Our target is an HTH cro/C1-type domain-containing protein from an unclassified Desulfovibrio.

Target sequence: MDPNLNSAFDILRDKLGTHGAAASYLGMTRDHYCALRNGRAHIPKRTAELIVLKAKAVASQEQSVSNSSDSLEEA

Starting binder: SLTFKGAYLEPMPDEGETMLMLAVVLVSPKGKEYPYYFRVKDPNLSFAEIQRLGRENVEAARRFYADDPD

Every structure and effect here is computed rather than measured, and comes from comparing predicted interfaces.

## Mutant 1: Pro11 and Glu15

We begin with P11E/E15D. In the binder, Pro11 makes a backbone hydrogen bond to the target's Arg40, while the loop residue Glu15 forms a salt bridge with target Arg13 and a hydrogen bond with target His19. Carrying P11E/E15D, the binder forms a predicted interaction that about matches that of the running best, our starting design, which stays. Glu11 keeps the backbone bond, but the shorter Asp15 loses the bridge and only grazes His19. That bridge seems dispensable.

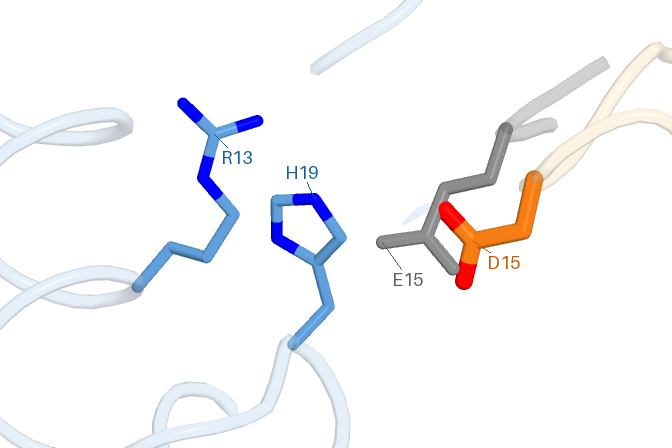
E15D near target Arg13 and His19, with the old side chain gray, the new one orange and target residues blue. Dashes in these pictures mark polar contacts in a single prediction; the discussion ignores those that don't recur across predictions.

## Mutant 2: Glu15

E15Y puts a ring in place of that same acid, beside the target's Arg13 and His19. Under E15Y, predicted binding is far worse, and we discard it. No reliable pose emerges. Since aspartate gives up the salt bridge harmlessly, the trouble may be tyrosine's bulk or lack of charge.

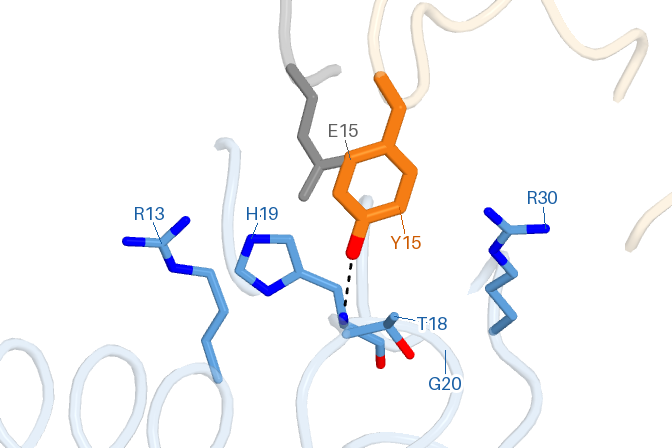
E15Y with target Arg13, Thr18, His19, Gly20 and Arg30.

## Mutant 3: Pro13, Met19 and Tyr37

Next comes P13V/M19Q/Y37W. The binder's Pro13 bonds through its backbone to target Asn38, and Met19 rests on target Cys34. Tyr37, on the binder's third strand, hydrogen-bonds to target His32 and Arg40 and packs against Ala35, Arg40 and Ala41. With these replacements in place, predicted binding is far weaker than for the running best. The complex is too uncertain to read. Tryptophan may crowd a snug site, but any of the replacements could be responsible.

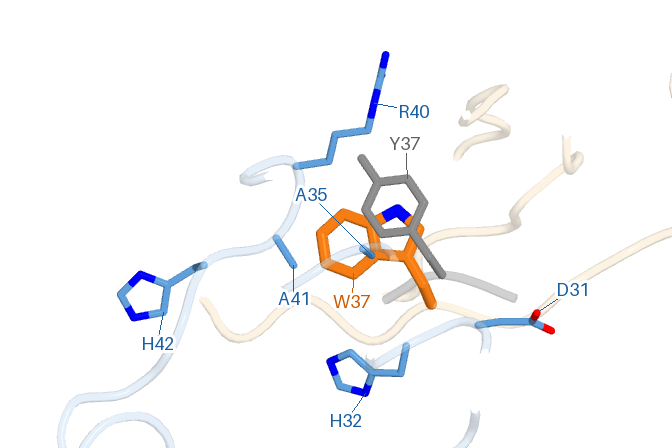
Y37W with target Asp31, His32, Ala35, Arg40, Ala41 and His42.

## Mutant 4: Tyr34

Y34N changes a third-strand binder residue with no steady target contact. Carrying Y34N, the binder is predicted to hold the target about as well as the running best, so Tyr34 stays. Asn34 just brushes the target's His42, suggesting a peripheral position.

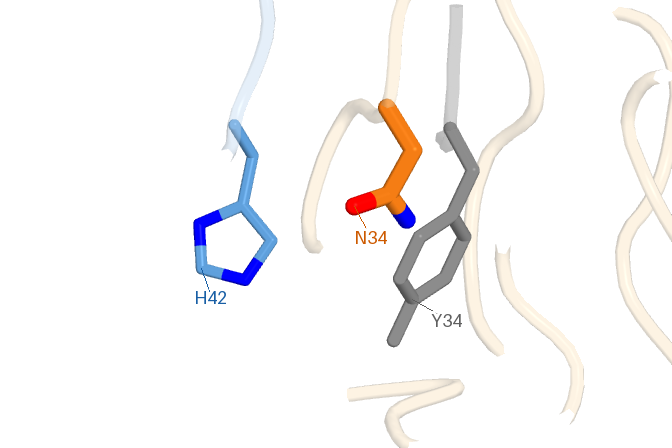
Y34N beside target His42.

## Mutant 5: Pro11

Now take P11I, at the proline whose backbone bonds to the target's Arg40. Under P11I, predicted binding is essentially unaffected, and we keep the starting design. Ile11 hardly meets Arg40. With glutamate also tolerated, this side chain appears to matter little.

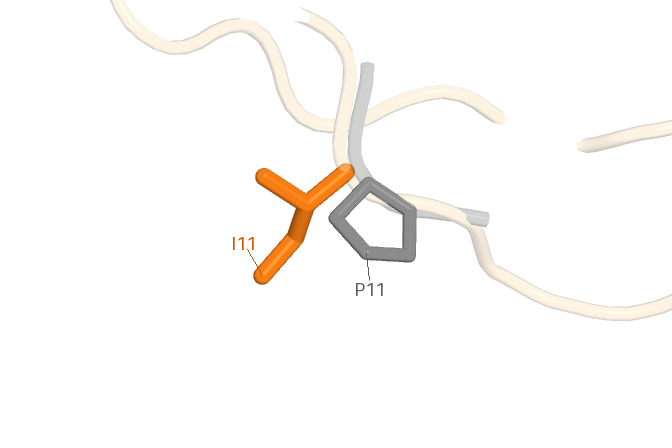
P11I, with no target residue near enough to draw.

## Mutant 6: Glu10, Tyr36 and Tyr37

Consider E10D/Y36Q/Y37Q. The binder's Glu10 pairs with target Arg40, Tyr36 lies against target His32, and Tyr37 spans target His32, Ala35, Arg40 and Ala41. With this set in place, predicted binding is weaker than for the running best, and we drop it. The binder cannot be placed confidently. Losing the aromatic faces plausibly costs packing, though we cannot separate the replacements.

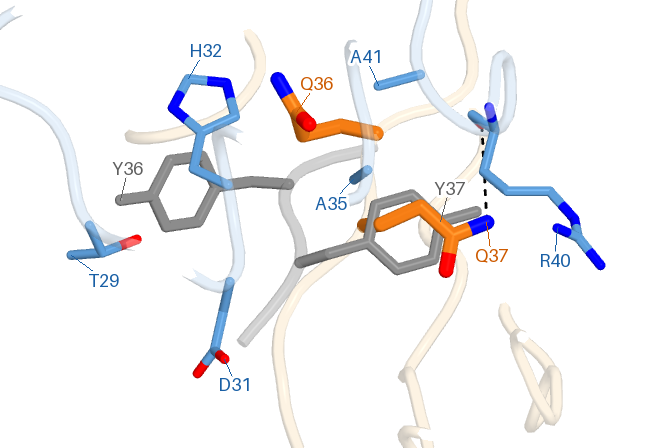
Y37Q and Y36Q with target Thr29, Asp31, His32, Ala35, Arg40 and Ala41.

## Mutant 7: Tyr36 and Arg39

Y36Q/R39I alters the binder's ring against target His32 and the arginine that makes a backbone hydrogen bond to target Asp31. Carrying both, the binder forms a far weaker predicted interaction than the running best. Again we have no trustworthy pose. Y36Q is common to this mutant and the previous one, but removing a positive charge near Asp31 could also hurt.

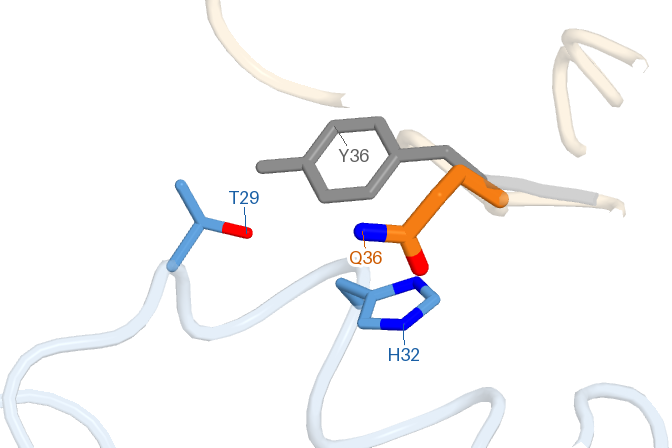
Y36Q laid onto the earlier design's pose, with target Thr29 and His32.

## Mutant 8: Phe38 and Tyr65

In F38L/Y65F, we change the binder's Phe38, which scarcely touches target Asp31, and its helix residue Tyr65, which packs against target Pro44. Under this pair, predicted binding is far worse. The pose is unresolved, so contacts offer no explanation. Either Tyr65's hydroxyl or Phe38's ring could matter.

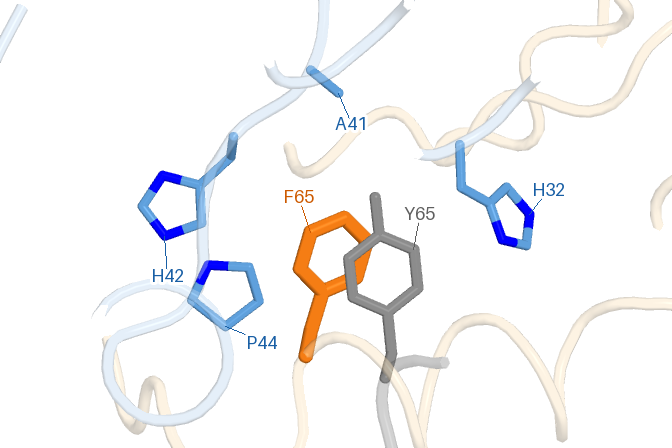
Y65F with target His32, Ala41, His42 and Pro44.

## Mutant 9: Glu10

E10D by itself shortens the first-strand acid that pairs with the target's Arg40. With E10D in place, predicted binding is about the same as for the running best, which we retain. Asp10 keeps the salt bridge, and the binder's hydrogen bond to target Asn38 passes from Pro13 to Asp14. This points to the tyrosine replacements as the likelier problem in mutant 6.

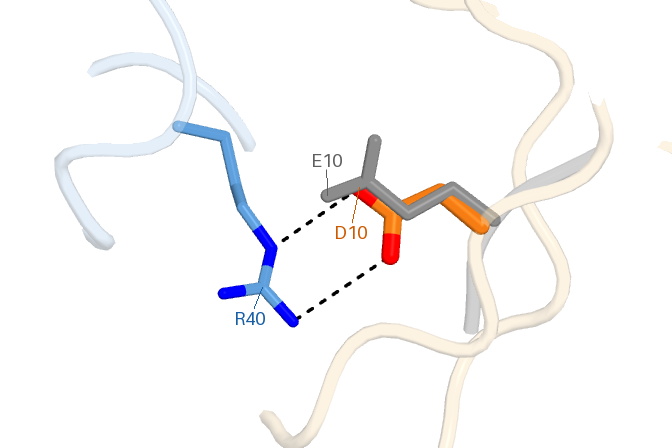
E10D beside target Arg40.

## Mutant 10: Asp68

D68Y takes us to the loop near the binder's end, where Asp68 sits against the target's Pro44. Carrying D68Y, the binder is predicted to interact far more weakly than the running best. No dependable arrangement is found. Aromatic rings often stack well on proline, but this one may be too large for the space.

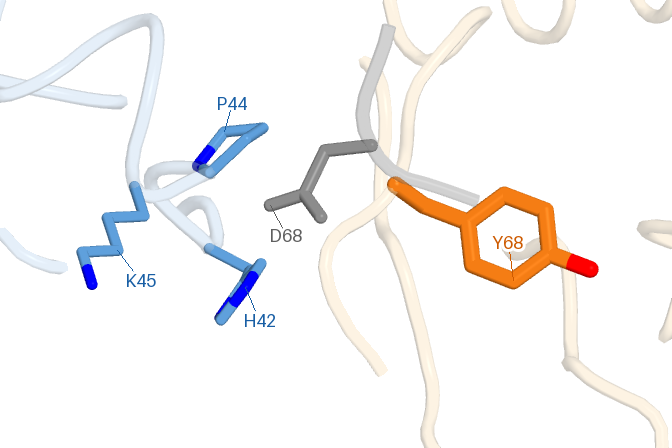
D68Y with target His42, Pro44 and Lys45.

## Mutant 11: Phe64 and Asp67

Now F64L/D67Q. From the binder's helix, Phe64 packs against the target's Met28, His32 and Leu36, while Asp67 lightly touches target Arg46. Under F64L/D67Q, predicted binding is far worse, and neither is kept. We get no credible pose. Leucine may underfill a largely hydrophobic patch, and glutamine removes a charge that complements Arg46; either could contribute.

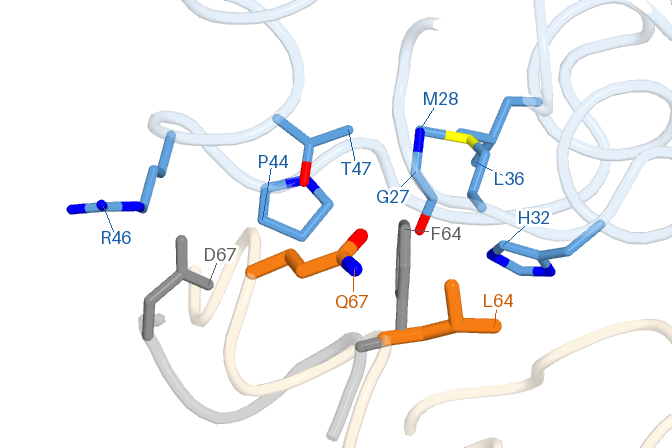
F64L and D67Q laid onto the earlier design's pose, with target Gly27, Met28, His32, Leu36, Pro44, Arg46 and Thr47.

## Mutant 12: Phe64

F64Y simply adds a hydroxyl to the ring lying on target Met28, His32 and Leu36. With F64Y in place, predicted binding is weaker than for the running best, so phenylalanine stays. The placement is uncertain, but a close-fitting, greasy site would plausibly have neither room nor a partner for that hydroxyl.

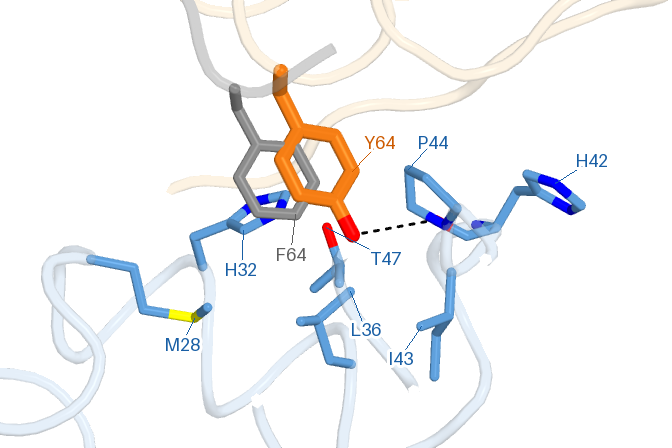
F64Y with target Met28, His32, Leu36, His42, Ile43, Pro44 and Thr47.

## Mutant 13: Pro11, Pro35 and Phe38

Here we have P11I/P35E/F38K. The binder's Pro11 bonds to target Arg40, Pro35 packs against target Ala41, and Phe38 grazes target Asp31. Carrying these replacements, the binder forms a stronger predicted interaction than the running best, and takes its place.

The new side chains touch the target only lightly. Elsewhere, binder Tyr34 now packs against target His42, and binder Tyr65 hydrogen-bonds to that histidine's backbone. P11I alone was neutral, so the gain probably involves P35E or F38K; perhaps removing proline lets the third strand settle differently. Tolerating the loss of Phe38 also casts suspicion on Y65F in mutant 8.

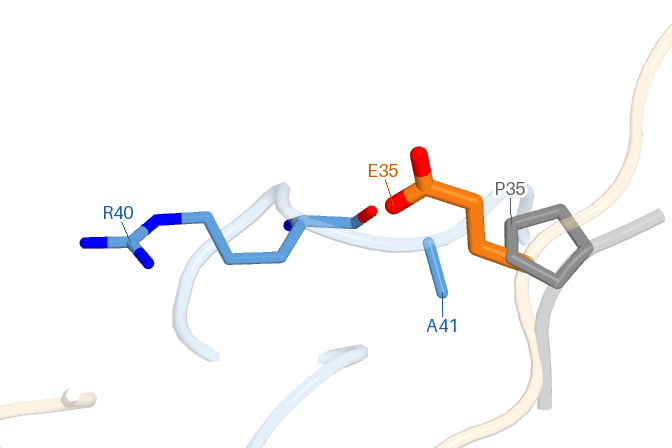
P35E with target Arg40 and Ala41.

## Mutant 14: Ala60

On this new background, A60E changes a helix residue with no steady target contact. Under A60E, predicted binding is about unchanged, and we leave it behind. Glu60 skims target Thr29, and binder Tyr65 gains a hydrogen bond to target His32, apparently without net benefit.

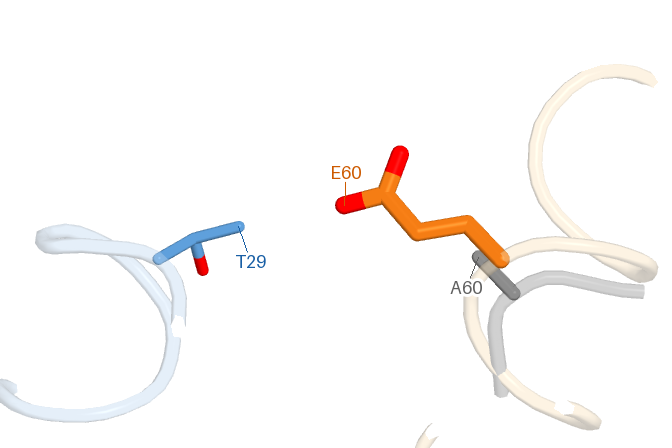
A60E beside target Thr29.

## Mutant 15: Met12, Tyr34 and Tyr36

Next is M12Q/Y34W/Y36E. The binder's Met12 nestles among target Cys34, Ala35, Asn38 and Arg40, while Tyr34 and Tyr36 lie against target His42 and His32, respectively. With these replacements in place, predicted binding is far weaker than for the running best. No pose can be trusted. Polar side chains at 12 and 36 may sacrifice packing. Every mutant lacking Tyr36 has fared poorly, though always with other replacements alongside.

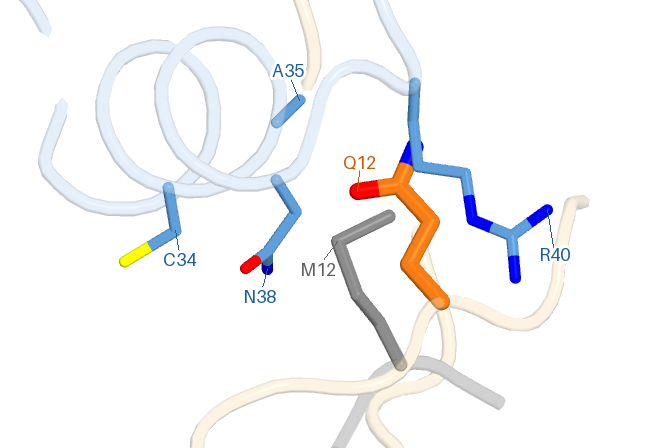
M12Q with target Cys34, Ala35, Asn38 and Arg40.

## Mutant 16: Met12 and Phe47

M12W/F47L revisits the methionine among target Cys34, Ala35, Asn38 and Arg40, and changes a binder helix residue with no steady target contact. Carrying M12W/F47L, the binder is predicted to interact more strongly, and becomes the running best.

Trp12 packs against target Ala35 and Arg40, while Leu47 still makes no steady contact. Binder Asp14 gains a hydrogen bond to target Asn38, and binder Glu10 loses its bridge to Arg40. Tryptophan's broad face suits an arginine neighbor, making it the likelier contributor, though an indirect effect of Leu47 remains possible.

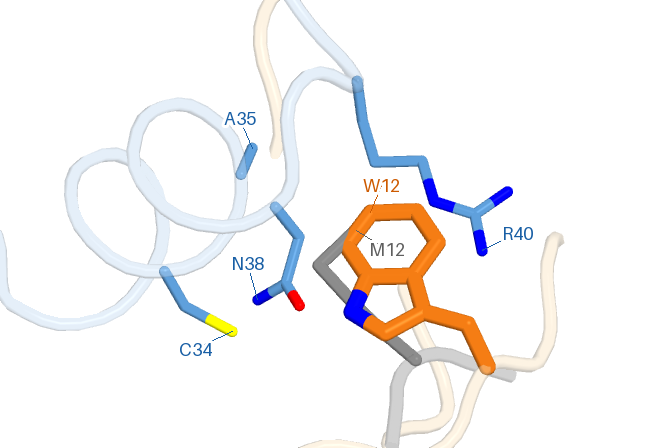
M12W with target Cys34, Ala35, Asn38 and Arg40.

## Mutant 17: Glu35

E35Q removes the charge from a binder residue that brushes target His32, Arg40 and Ala41. Under E35Q, predicted binding is better, and we carry it forward. Gln35 makes the same light contacts, so these do not explain the gain. Evidently, an acid near Arg40 is not automatically an advantage.

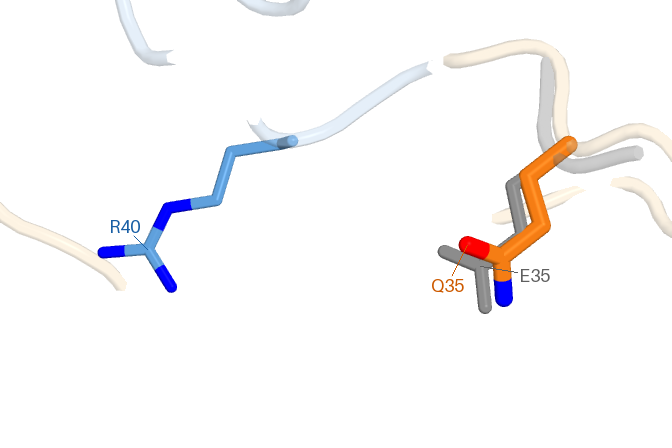
E35Q beside target Arg40.

## Mutant 18: Phe64

F64T puts a small polar residue in place of the ring, which by now covers target Met28, His32, Leu36, Pro44 and Thr47. With F64T in place, predicted binding is far weaker than for the running best, and we reject it. Thr64 reaches only His32, and binder Tyr37 loses its backbone hydrogen bond to that histidine. Together with the leucine and tyrosine mutants, this suggests a site matched to phenylalanine's size and nonpolar character.

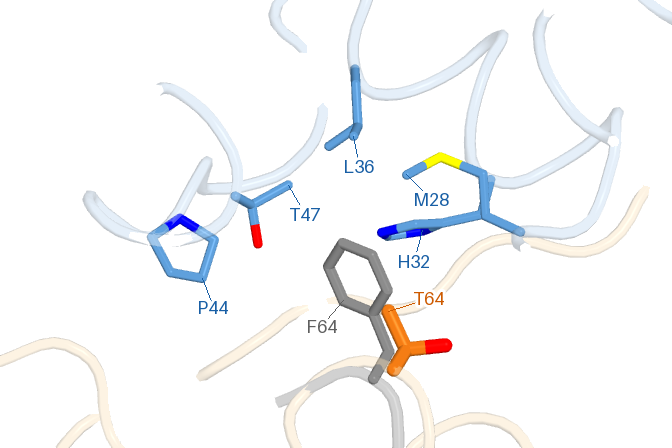
F64T with target Met28, His32, Leu36, Pro44 and Thr47.

## Mutant 19: Asp68

D68V returns to the binder's aspartate against target Pro44. Carrying D68V, the binder forms a stronger predicted interaction than the running best, and we keep it. Val68 packs against the same proline. A compact hydrophobic side chain probably suits that nonpolar ring better than a charge does, without tyrosine's bulk.

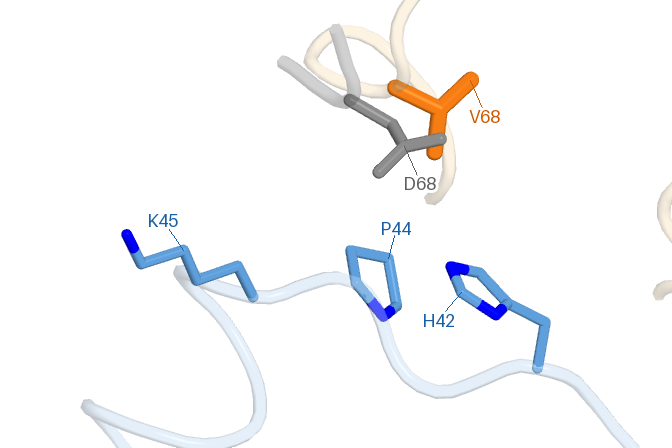
D68V with target His42, Pro44 and Lys45.

## What the target wants

The best design overall carries P11I/M12W/P35Q/F38K/F47L/D68V. It has a confidently modelled interface and is predicted to bind far better than the start.

Final binder: SLTFKGAYLEIWPDEGETMLMLAVVLVSPKGKEYQYYKRVKDPNLSLAEIQRLGRENVEAARRFYADVPD

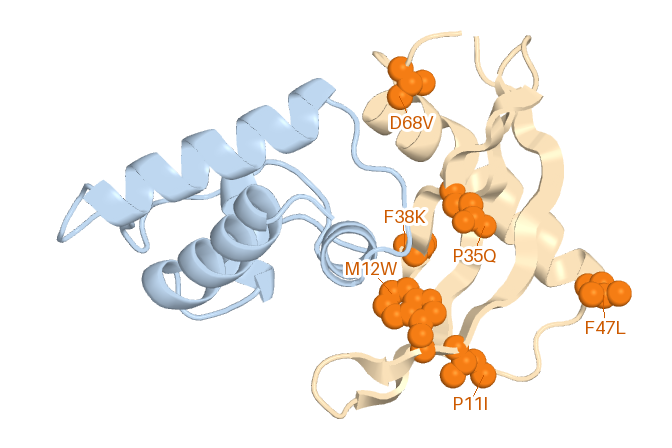
The final complex, with the target pale blue, the binder pale orange and side chains that differ from the start as orange spheres.

So what do the predictions favor? The clearest preference is for phenylalanine at binder position 64, covering the target patch around Met28, His32 and Leu36. Nearby, they favor a compact hydrophobic residue at 68, against target Pro44. The binder's Tyr65 bonds to the target's His42 backbone, and its Asp67 pairs with target Arg46; both look worth preserving, though neither was changed alone.

Along the binder's strands, the evidence comes mostly from combined replacements. It favors a large hydrophobic residue at 12, where tryptophan ends up against target Cys34, Ala35, Asn38 and Arg40. It also supports keeping Tyr36 on target His32, Tyr37 over target Ala35, Arg40 and Ala41, and Arg39 beside target Asp31. At 35, glutamine is preferred to glutamate. The binder's Asp14, never varied, pairs with target Arg37.

Binder positions 10, 11, 34 and 60 tolerate some change, and the starting salt bridges to target Arg13 and Arg40 appear expendable. What the predictions warn against is tyrosine at 15 or 68, shrinking or hydroxylating Phe64, and, less certainly, trading the packing residues at 12, 36 and 37 for glutamine or glutamate.